# Mutating a nanobody against a Microbacteriaceae terminase

Target terminase (possibly a single domain): MTAVPKVLKRRGRALWRELVKKYEFDEHETPVLLEACRSLDRIDALEDVIEADGLMITGSTGQQVLHPAVAELRQQQATVARLLTQLNLEAAEGAVAMSRQISTAAQAAAKARWERSKAVRGA

Starting nanobody, numbered sequentially: QVQLVESGGGLVQAGGSLRLSCAASGYTFFVSAMGWYRQAPGKERELVAGIRLSSGSTYYADSVKGRFTISRDNAKNTVYLQMNSLKPEDTAVYYCAAASSVLAEDGYWGQGTQVTVSS

Here is the predicted structure of the unmutated complex.
Amino acid sequence: MTAVPKVLKRRGRALWRELVKKYEFDEHETPVLLEACRSLDRIDALEDVIEADGLMITGSTGQQVLHPAVAELRQQQATVARLLTQLNLEAAEGAVAMSRQISTAAQAAAKARWERSKAVRGA
Amino acid sequence: QVQLVESGGGLVQAGGSLRLSCAASGYTFFVSAMGWYRQAPGKERELVAGIRLSSGSTYYADSVKGRFTISRDNAKNTVYLQMNSLKPEDTAVYYCAAASSVLAEDGYWGQGTQVTVSS
Repeated sequence: MTAVPKVLKRRGRALWRELVKKYEFDEHETPVLLEACRSLDRIDALEDVIEADGLMITGSTGQQVLHPAVAELRQQQATVARLLTQLNLEAAEGAVAMSRQISTAAQAAAKARWERSKAVRGA
Repeated sequence: QVQLVESGGGLVQAGGSLRLSCAASGYTFFVSAMGWYRQAPGKERELVAGIRLSSGSTYYADSVKGRFTISRDNAKNTVYLQMNSLKPEDTAVYYCAAASSVLAEDGYWGQGTQVTVSS
């Protein structure tokens, strides 16, 4: 049975289809595969929010802060990489590289905000 | 990990139309957005149109607004660029590109397809 679970959306369906085309998954592995696919769908949702709002948003006191979805995006990318690594799949290598790339980009965005905040405070 | 193949380029008279296609293959679940760049000889590559694959949200360069339409078919992993009212200044190599994240630059590129608009 290689039917795509109905809960999955664009990226989750894409991952599911690619992997079941290439591999057979047993009953212990299927929940891990499903969670990896759902994590990709959460990544799409988080990225849509960041695209709509921008990387920097206004905080509760009027200050510019990094969008909280960026930290969650980083965590979801790492989760996908971890789950695909658990399944011992070739796709895991690309997911690990992407998780590292996203983590680096998120750190750079946070550092730019921190330097701006530090300059204001130190001045 | 992701391959992009363009098609639909060619020679067309000014005022004419072309439709470009870009099919993605490989690990397409890495792709969050796709788009089209163009590069004329001696000029910098410029982003022409883009689309987010999840939401369908689109972007167009000012020089092509109202003339070009980007669209997607997620089931086929394909995006299209409908180019209408073509002008000689639209002459360029058109490249399909794909990005894995809003935090990353476009990391995947097609080979390019020539579009030539004669006056």

All structures and binding outcomes here were computational estimates, and none was measured.

## Tyrosine 27 to arginine, arginine 52 to histidine, serine 55 to asparagine, leucine 103 to phenylalanine

In the nanobody, Tyr27 (CDR1) hydrogen-bonded to target Glu90, Arg52 (CDR2) formed salt bridges with target Glu47 and Asp48, and Ser55 grazed the latter. Leu103 (CDR3) lay against target Leu73 and Ile102.

The variant ranked far worse than the start and had no reliable pose. Losing the salt bridges may have contributed.

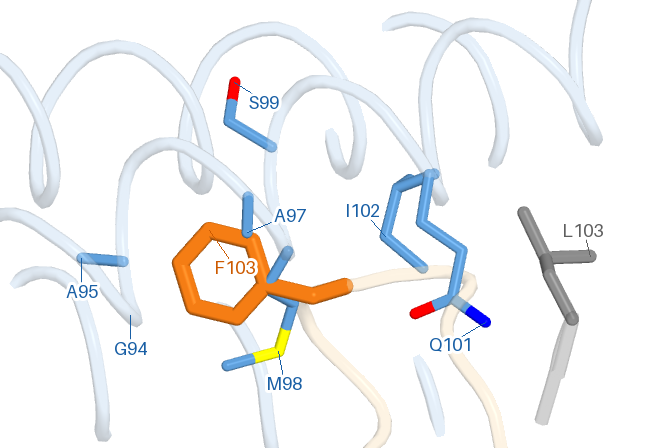
Leucine 103 to phenylalanine overlaid on the earlier pose near target Met98 and Ile102, with the old side chain gray, the new orange and the target blue. Throughout, dashed lines are the polar contacts of just the one model drawn; the text counts only contacts that most of the models share.

## Phenylalanine 29 to tyrosine, tyrosine 59 to glycine, serine 100 to tyrosine, valine 102 to isoleucine

Phe29 nestled among target residues including Leu15, Glu18 and Leu40, while Tyr59 had no steady partner. Ser100 touched target Met98, and Val102 met target Glu47 and Ile50.

Predicted affinity was higher, and all four mutations were kept. In a shifted pose, Tyr100 spread across target Gly94, Ala97, Met98 and Gln101. Nanobody Ile102 retained valine's contacts, while Tyr29 lost some of phenylalanine's. The added ring at 100 plausibly helped by covering helix surface, though it was not tested alone.

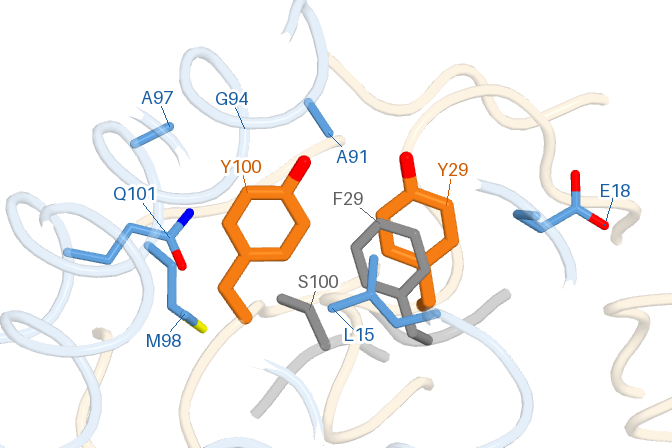
Phenylalanine 29 to tyrosine and serine 100 to tyrosine, with target Leu15, Glu18 and Met98.

## Valine 31 to glutamate, serine 32 to tryptophan, isoleucine 102 to arginine, glycine 107 to leucine

Val31's backbone bonded to target Arg11, nanobody Ser32 and Ile102 both engaged target Glu47, and Gly107 skimmed target Gln101.

Predicted binding was much weaker than for the best design so far. The pose was uncertain, but tryptophan and arginine may have crowded target Glu47.

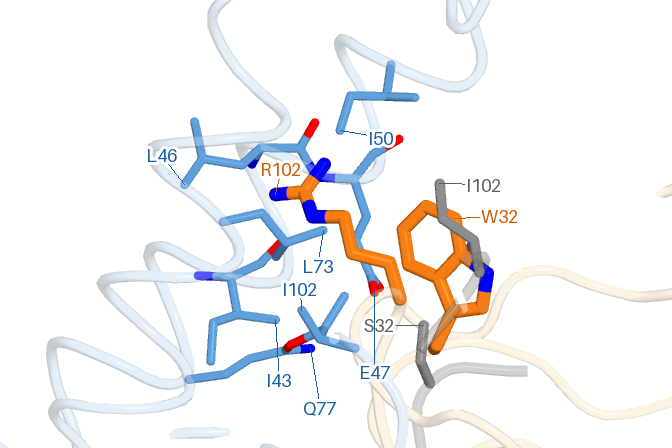
Isoleucine 102 to arginine and serine 32 to tryptophan, overlaid on the earlier pose near target Glu47 and Ile50.

## Serine 54 to tryptophan, leucine 103 to valine

Ser54 hydrogen-bonded to target Asp48, and Leu103 touched target Leu55, Leu73 and Ile102.

The ranking hardly moved, and neither mutation was kept. Trp54 traded that bond for contacts with target Arg10, Arg11 and Ala14, while Val103 lost target Leu73 and gained target Ala105. Gains and losses may have cancelled.

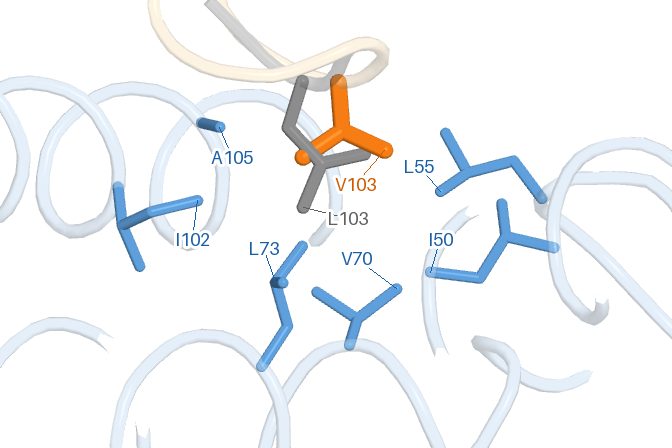
Leucine 103 to valine among target Leu55, Leu73 and Ile102.

## Phenylalanine 30 to serine, serine 57 to tyrosine, serine 101 to valine, isoleucine 102 to asparagine

Phe30 sat against target Leu40, Leu84 and Met98, and Ser57 bonded to target Glu51. Ser101 brushed target Glu47, and nanobody Ile102 covered target Ile50.

This variant ranked far lower and could not be placed confidently. Making two hydrophobic contacts polar was a likely cost.

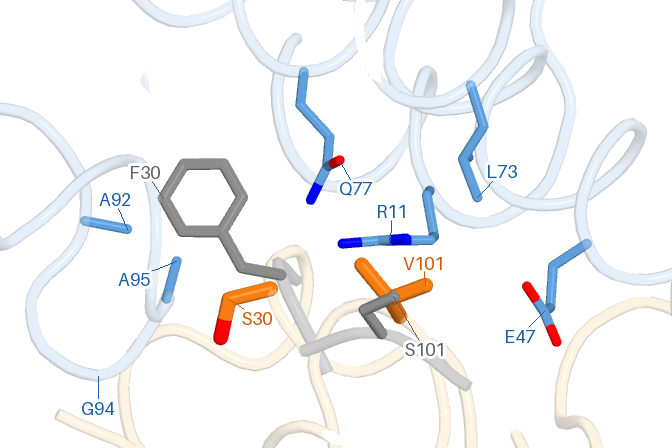
Phenylalanine 30 to serine and serine 101 to valine, with target Glu47, Leu73 and Ala95.

## Serine 57 to arginine, glycine 59 to tyrosine, tyrosine 100 to arginine, alanine 104 to serine

Ser57 bonded to target Glu51, Gly59 had no steady contact, Tyr100 covered the helix around target Met98, and Ala104 touched target Gln101.

Predicted affinity was much lower, with no dependable pose. Removing the Tyr100 ring was one possible cause.

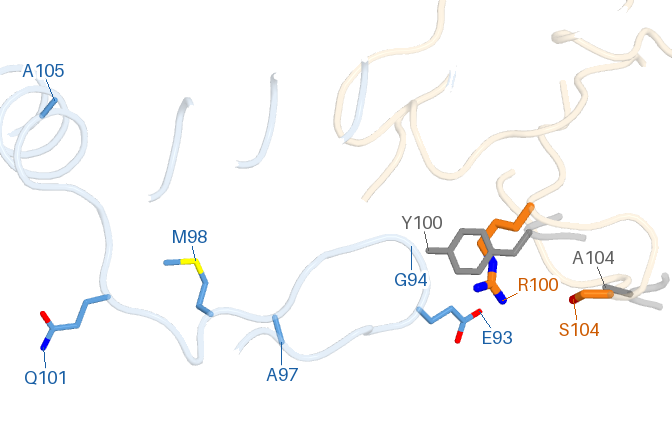
Tyrosine 100 to arginine and alanine 104 to serine, beside target Met98 and Gln101.

## Phenylalanine 30 to leucine, leucine 53 to proline, leucine 103 to valine, glutamate 105 to glutamine

Phe30 and Leu103 occupied hydrophobic patches, whereas Leu53 and Glu105 only grazed target Arg10 and Ala108, respectively.

The variant was predicted to bind far worse, and its placement was unclear. Smaller side chains may have left gaps, or proline may have distorted CDR2.

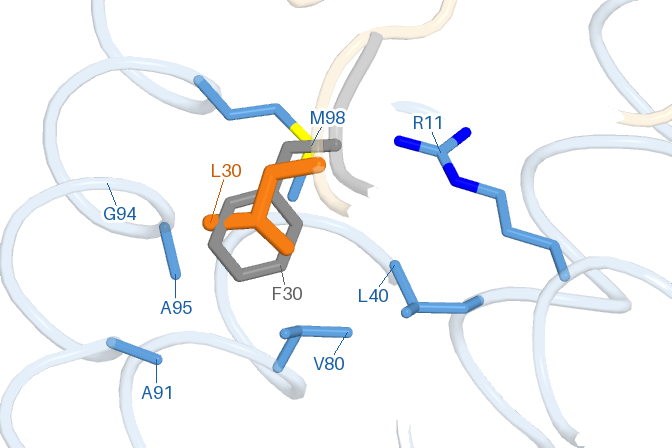
Phenylalanine 30 to leucine near target Leu40, Ala95 and Met98.

## Serine 57 to arginine, isoleucine 102 to proline

Ser57 hydrogen-bonded to target Glu51, as the backbone of nanobody Ile102 did to target Glu47.

The pair ranked far worse, without a credible pose. Proline lacks an amide hydrogen and could have broken the backbone bond, although arginine may also have hurt.

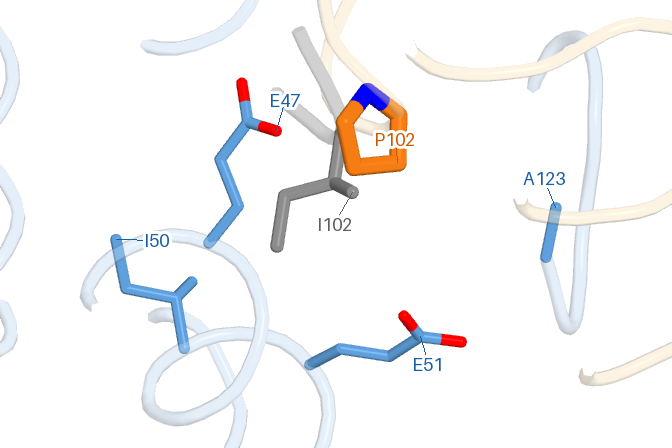
Isoleucine 102 to proline beside target Glu47 and Ile50.

## Tyrosine 29 to lysine, serine 57 to lysine

Tyr29 rested on target Leu15, Glu18 and Ala91, and Ser57 reached target Glu51.

Predicted binding was far weaker and the pose unresolved. Nearby glutamates apparently did not make these lysines suitable, perhaps because position 29 needed a ring's broad surface.

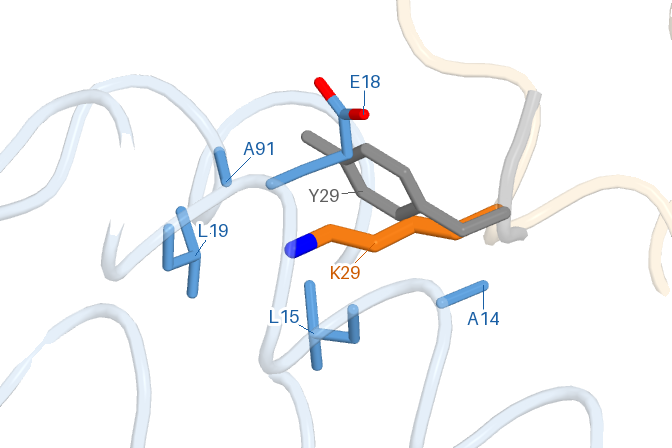
Tyrosine 29 to lysine, overlaid on the earlier pose near target Leu15 and Glu18.

## Valine 31 to threonine, leucine 53 to phenylalanine

Val31's backbone bonded to target Arg11, and Leu53 brushed target Arg10.

This variant ranked much lower. Thr31 lost the bond and Phe53 gained nothing, modest changes that did not explain so large a drop.

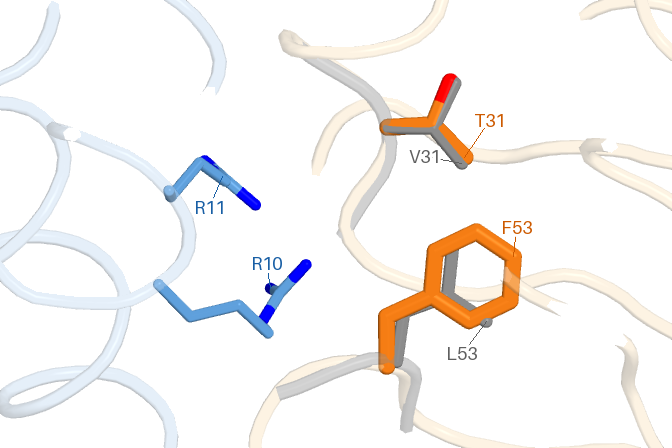
Valine 31 to threonine and leucine 53 to phenylalanine, with target Arg10 and Arg11.

## Tyrosine 27 to histidine, tyrosine 29 to phenylalanine, arginine 52 to serine, tyrosine 108 to leucine

Tyr27 and Tyr29 both touched target Ala91, Arg52 paired with target Asp48 and Glu51, and Tyr108 skimmed target Ala97.

Predicted affinity was far lower, and no trustworthy pose emerged. Removing the positive charge facing the acidic helix was a plausible contributor.

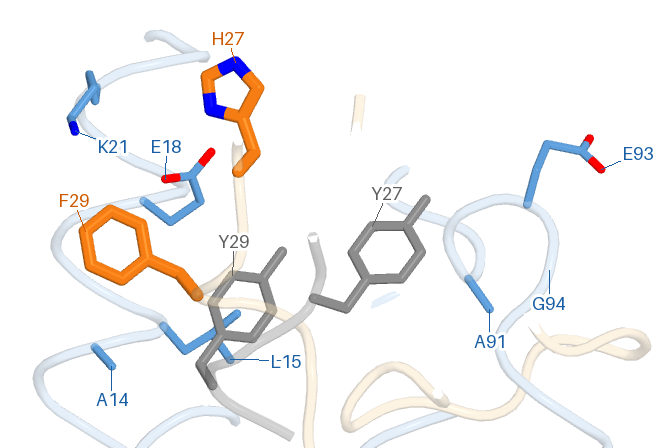
Tyrosine 29 to phenylalanine and tyrosine 27 to histidine, near target Glu18 and Ala91.

## Tyrosine 29 to phenylalanine, alanine 104 to serine

Tyr29 contacted target Leu15, Glu18 and Ala91, while Ala104 leaned on target Gln101.

These small mutations ranked far worse. Phe29 lost target Ala91 but gained a backbone bond to target Arg11. Ser104 bonded to target Gln101, which lost its bond to Tyr100's backbone. Either mutation could have been responsible.

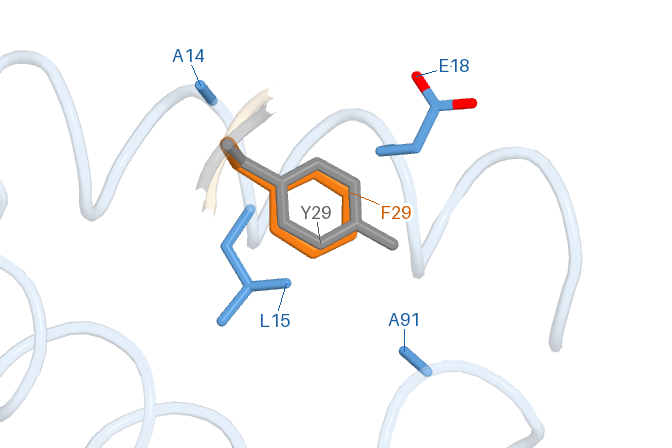
Tyrosine 29 to phenylalanine among target Leu15, Glu18 and Ala91.

## Serine 55 to threonine, serine 57 to asparagine

In CDR2, Ser55 grazed target Asp48 and Glu51, and Ser57 bonded to the latter.

The variant was predicted to bind better and became the best design so far. Thr55 settled against target Asp48, possibly helped by its extra methyl group. Asn57 scarcely reached target Glu51, suggesting that the old bond was dispensable.

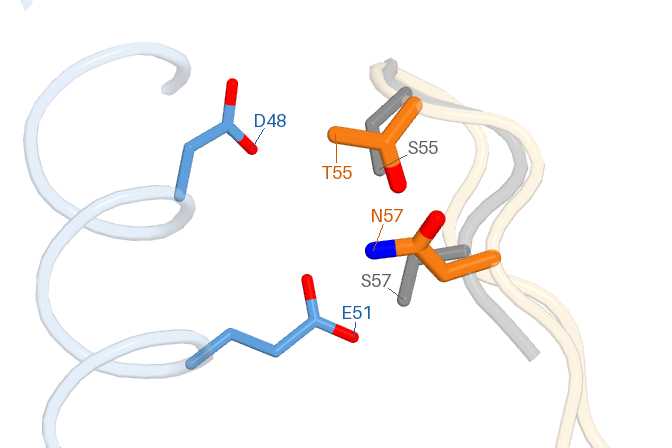
Serine 55 to threonine and serine 57 to asparagine, beside target Asp48 and Glu51.

## Tyrosine 27 to arginine, tyrosine 108 to methionine

Tyr27 lay along target Glu90, Ala91, Glu93 and Gly94, bonding to both glutamates. Tyr108 brushed target Ala97.

Predicted binding was much weaker. Arg27 held only target Glu90 and Ala91, and Met108 had no steady partner. The ring at 27 probably suited this surface better than a flexible, charged chain.

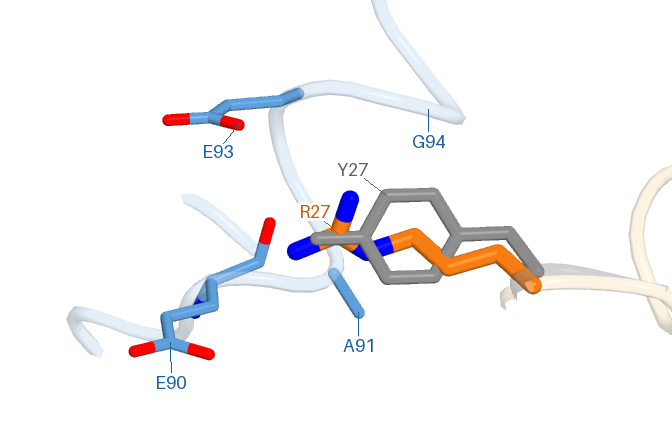
Tyrosine 27 to arginine, with target Glu90, Ala91, Glu93 and Gly94.

## Alanine 33 to threonine, threonine 58 to alanine

Neither Ala33 (CDR1) nor Thr58 (CDR2) touched the target steadily.

The pair ranked higher and was carried forward. Thr33 still had no steady partner, and Ala58 merely grazed target Arg121, so direct contacts did not explain the gain. Nanobody Arg52 no longer sat near target Arg11, perhaps easing repulsion, though that also happened in the preceding variant.

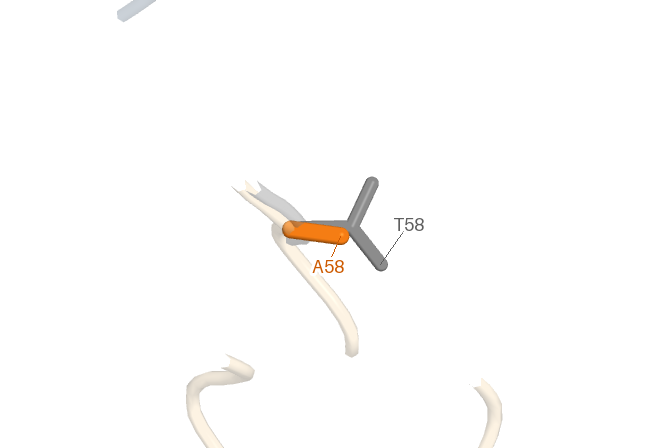
Threonine 58 to alanine, with no target residue near enough to draw.

## Tyrosine 27 to valine, valine 31 to glutamine, alanine 58 to tryptophan, glycine 59 to tryptophan

Tyr27 bonded to target Glu90's backbone. Val31, Ala58 and Gly59 lightly touched target Arg11, Arg121 and Val120, respectively.

The variant ranked far lower, with no convincing pose. Losing Tyr27 or adding two bulky rings could have disrupted the fit.

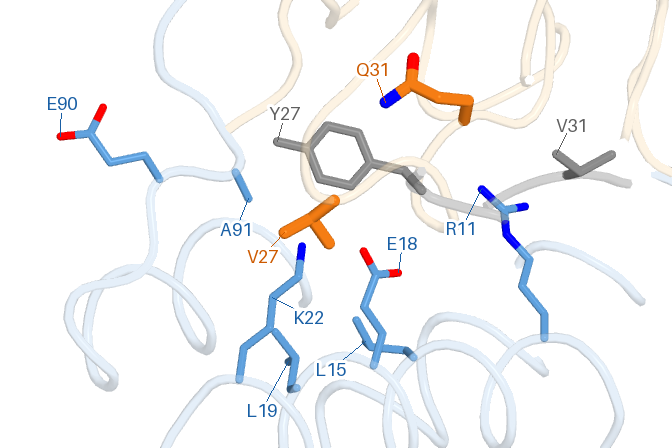
Tyrosine 27 to valine and valine 31 to glutamine, near target Arg11, Glu90 and Ala91.

## Serine 32 to tyrosine, tyrosine 100 to phenylalanine

Ser32 hydrogen-bonded to target Glu47, and Tyr100 covered target Gly94, Ala97 and Met98.

Predicted affinity was much lower. The pose shifted, Tyr32 bonded to target Glu51 instead, and Phe100 lost target Gly94. Nanobody Ser54 and Ser101 also lost their hydrogen bonds, suggesting that bulk at 32 disturbed the polar network.

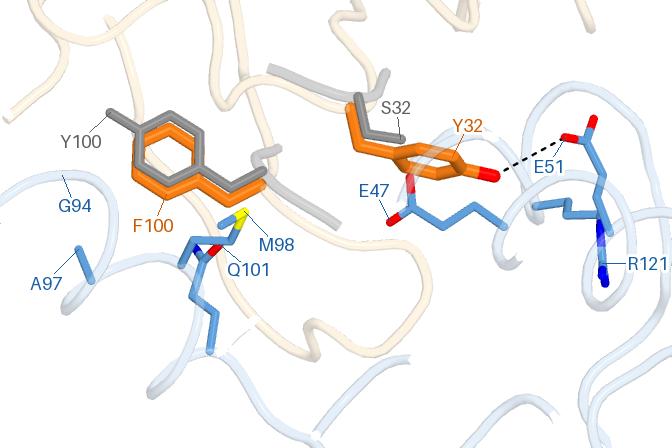
Tyrosine 100 to phenylalanine and serine 32 to tyrosine, with target Glu47, Glu51 and Met98.

## Valine 31 to alanine, leucine 103 to isoleucine

Val31 skimmed target Arg10 and Arg11, while Leu103 reached target Leu55, Val70, Leu73 and Ile102.

This variant was predicted to bind far worse. Ala31 stayed peripheral, Ile103 lost target Val70 and Leu73, and CDR2 lost bonds to target Glu47 and Asp48. Isoleucine's shape may have fitted poorly, but similarly branched valine had been tolerated alongside Trp54, so Ala31 may also have mattered.

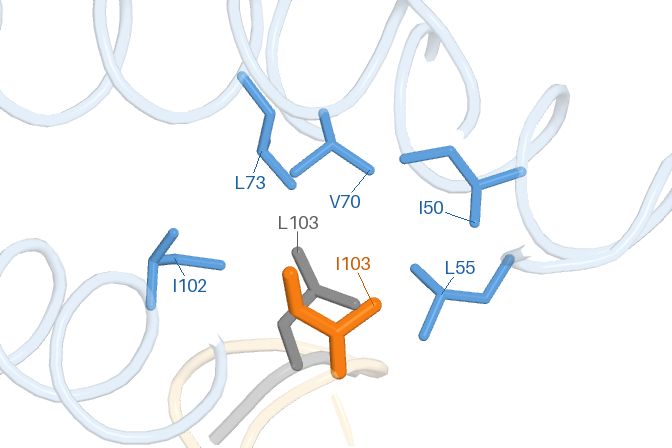
Leucine 103 to isoleucine among target Leu55, Val70 and Leu73.

## The final design and what the target favored

The best design overall was: QVQLVESGGGLVQAGGSLRLSCAASGYTYFVSTMGWYRQAPGKERELVAGIRLSTGNAGYADSVKGRFTISRDNAKNTVYLQMNSLKPEDTAVYYCAAAYSILAEDGYWGQGTQVTVSS

It ranked far better than the start and had a confidently predicted interface. It carried Tyr29, Gly59, Tyr100 and Ile102 from one variant, Thr55 and Asn57 from another, and Thr33 and Ala58 from a third.

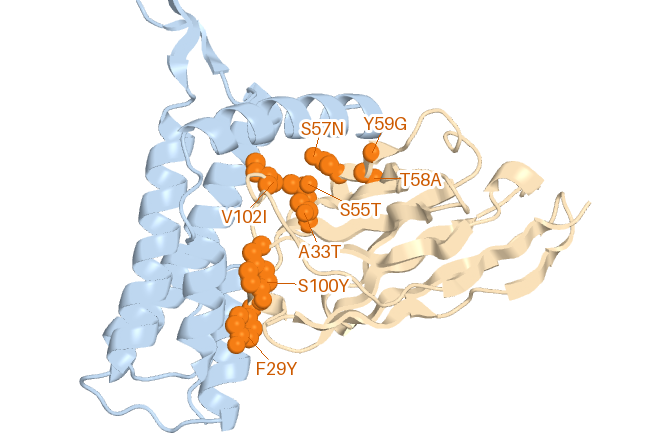
The final complex, with the target pale blue, the nanobody pale orange and the mutated side chains as orange spheres.

The predictions favored aromatic rings against the target's helices: Tyr27 and Tyr29 around target Ala91, and Phe30 and Tyr100 around target Met98. Aliphatic side chains suited the neighboring patch, with nanobody Ile102 on target Ile50 and Leu103 reaching target Val70 and Leu73. The acidic stretch of target Glu47, Asp48 and Glu51 was matched by positively charged Arg52 and the small hydrogen-bond donors Ser32, Ser54 and Ser101.

The predictions disfavored variants that replaced those rings with charged or smaller residues, removed Arg52, enlarged Ser32, placed a positive charge at 57, or put a polar residue or proline at 102. Because mutations always came in groups, each of these preferences remained an inference.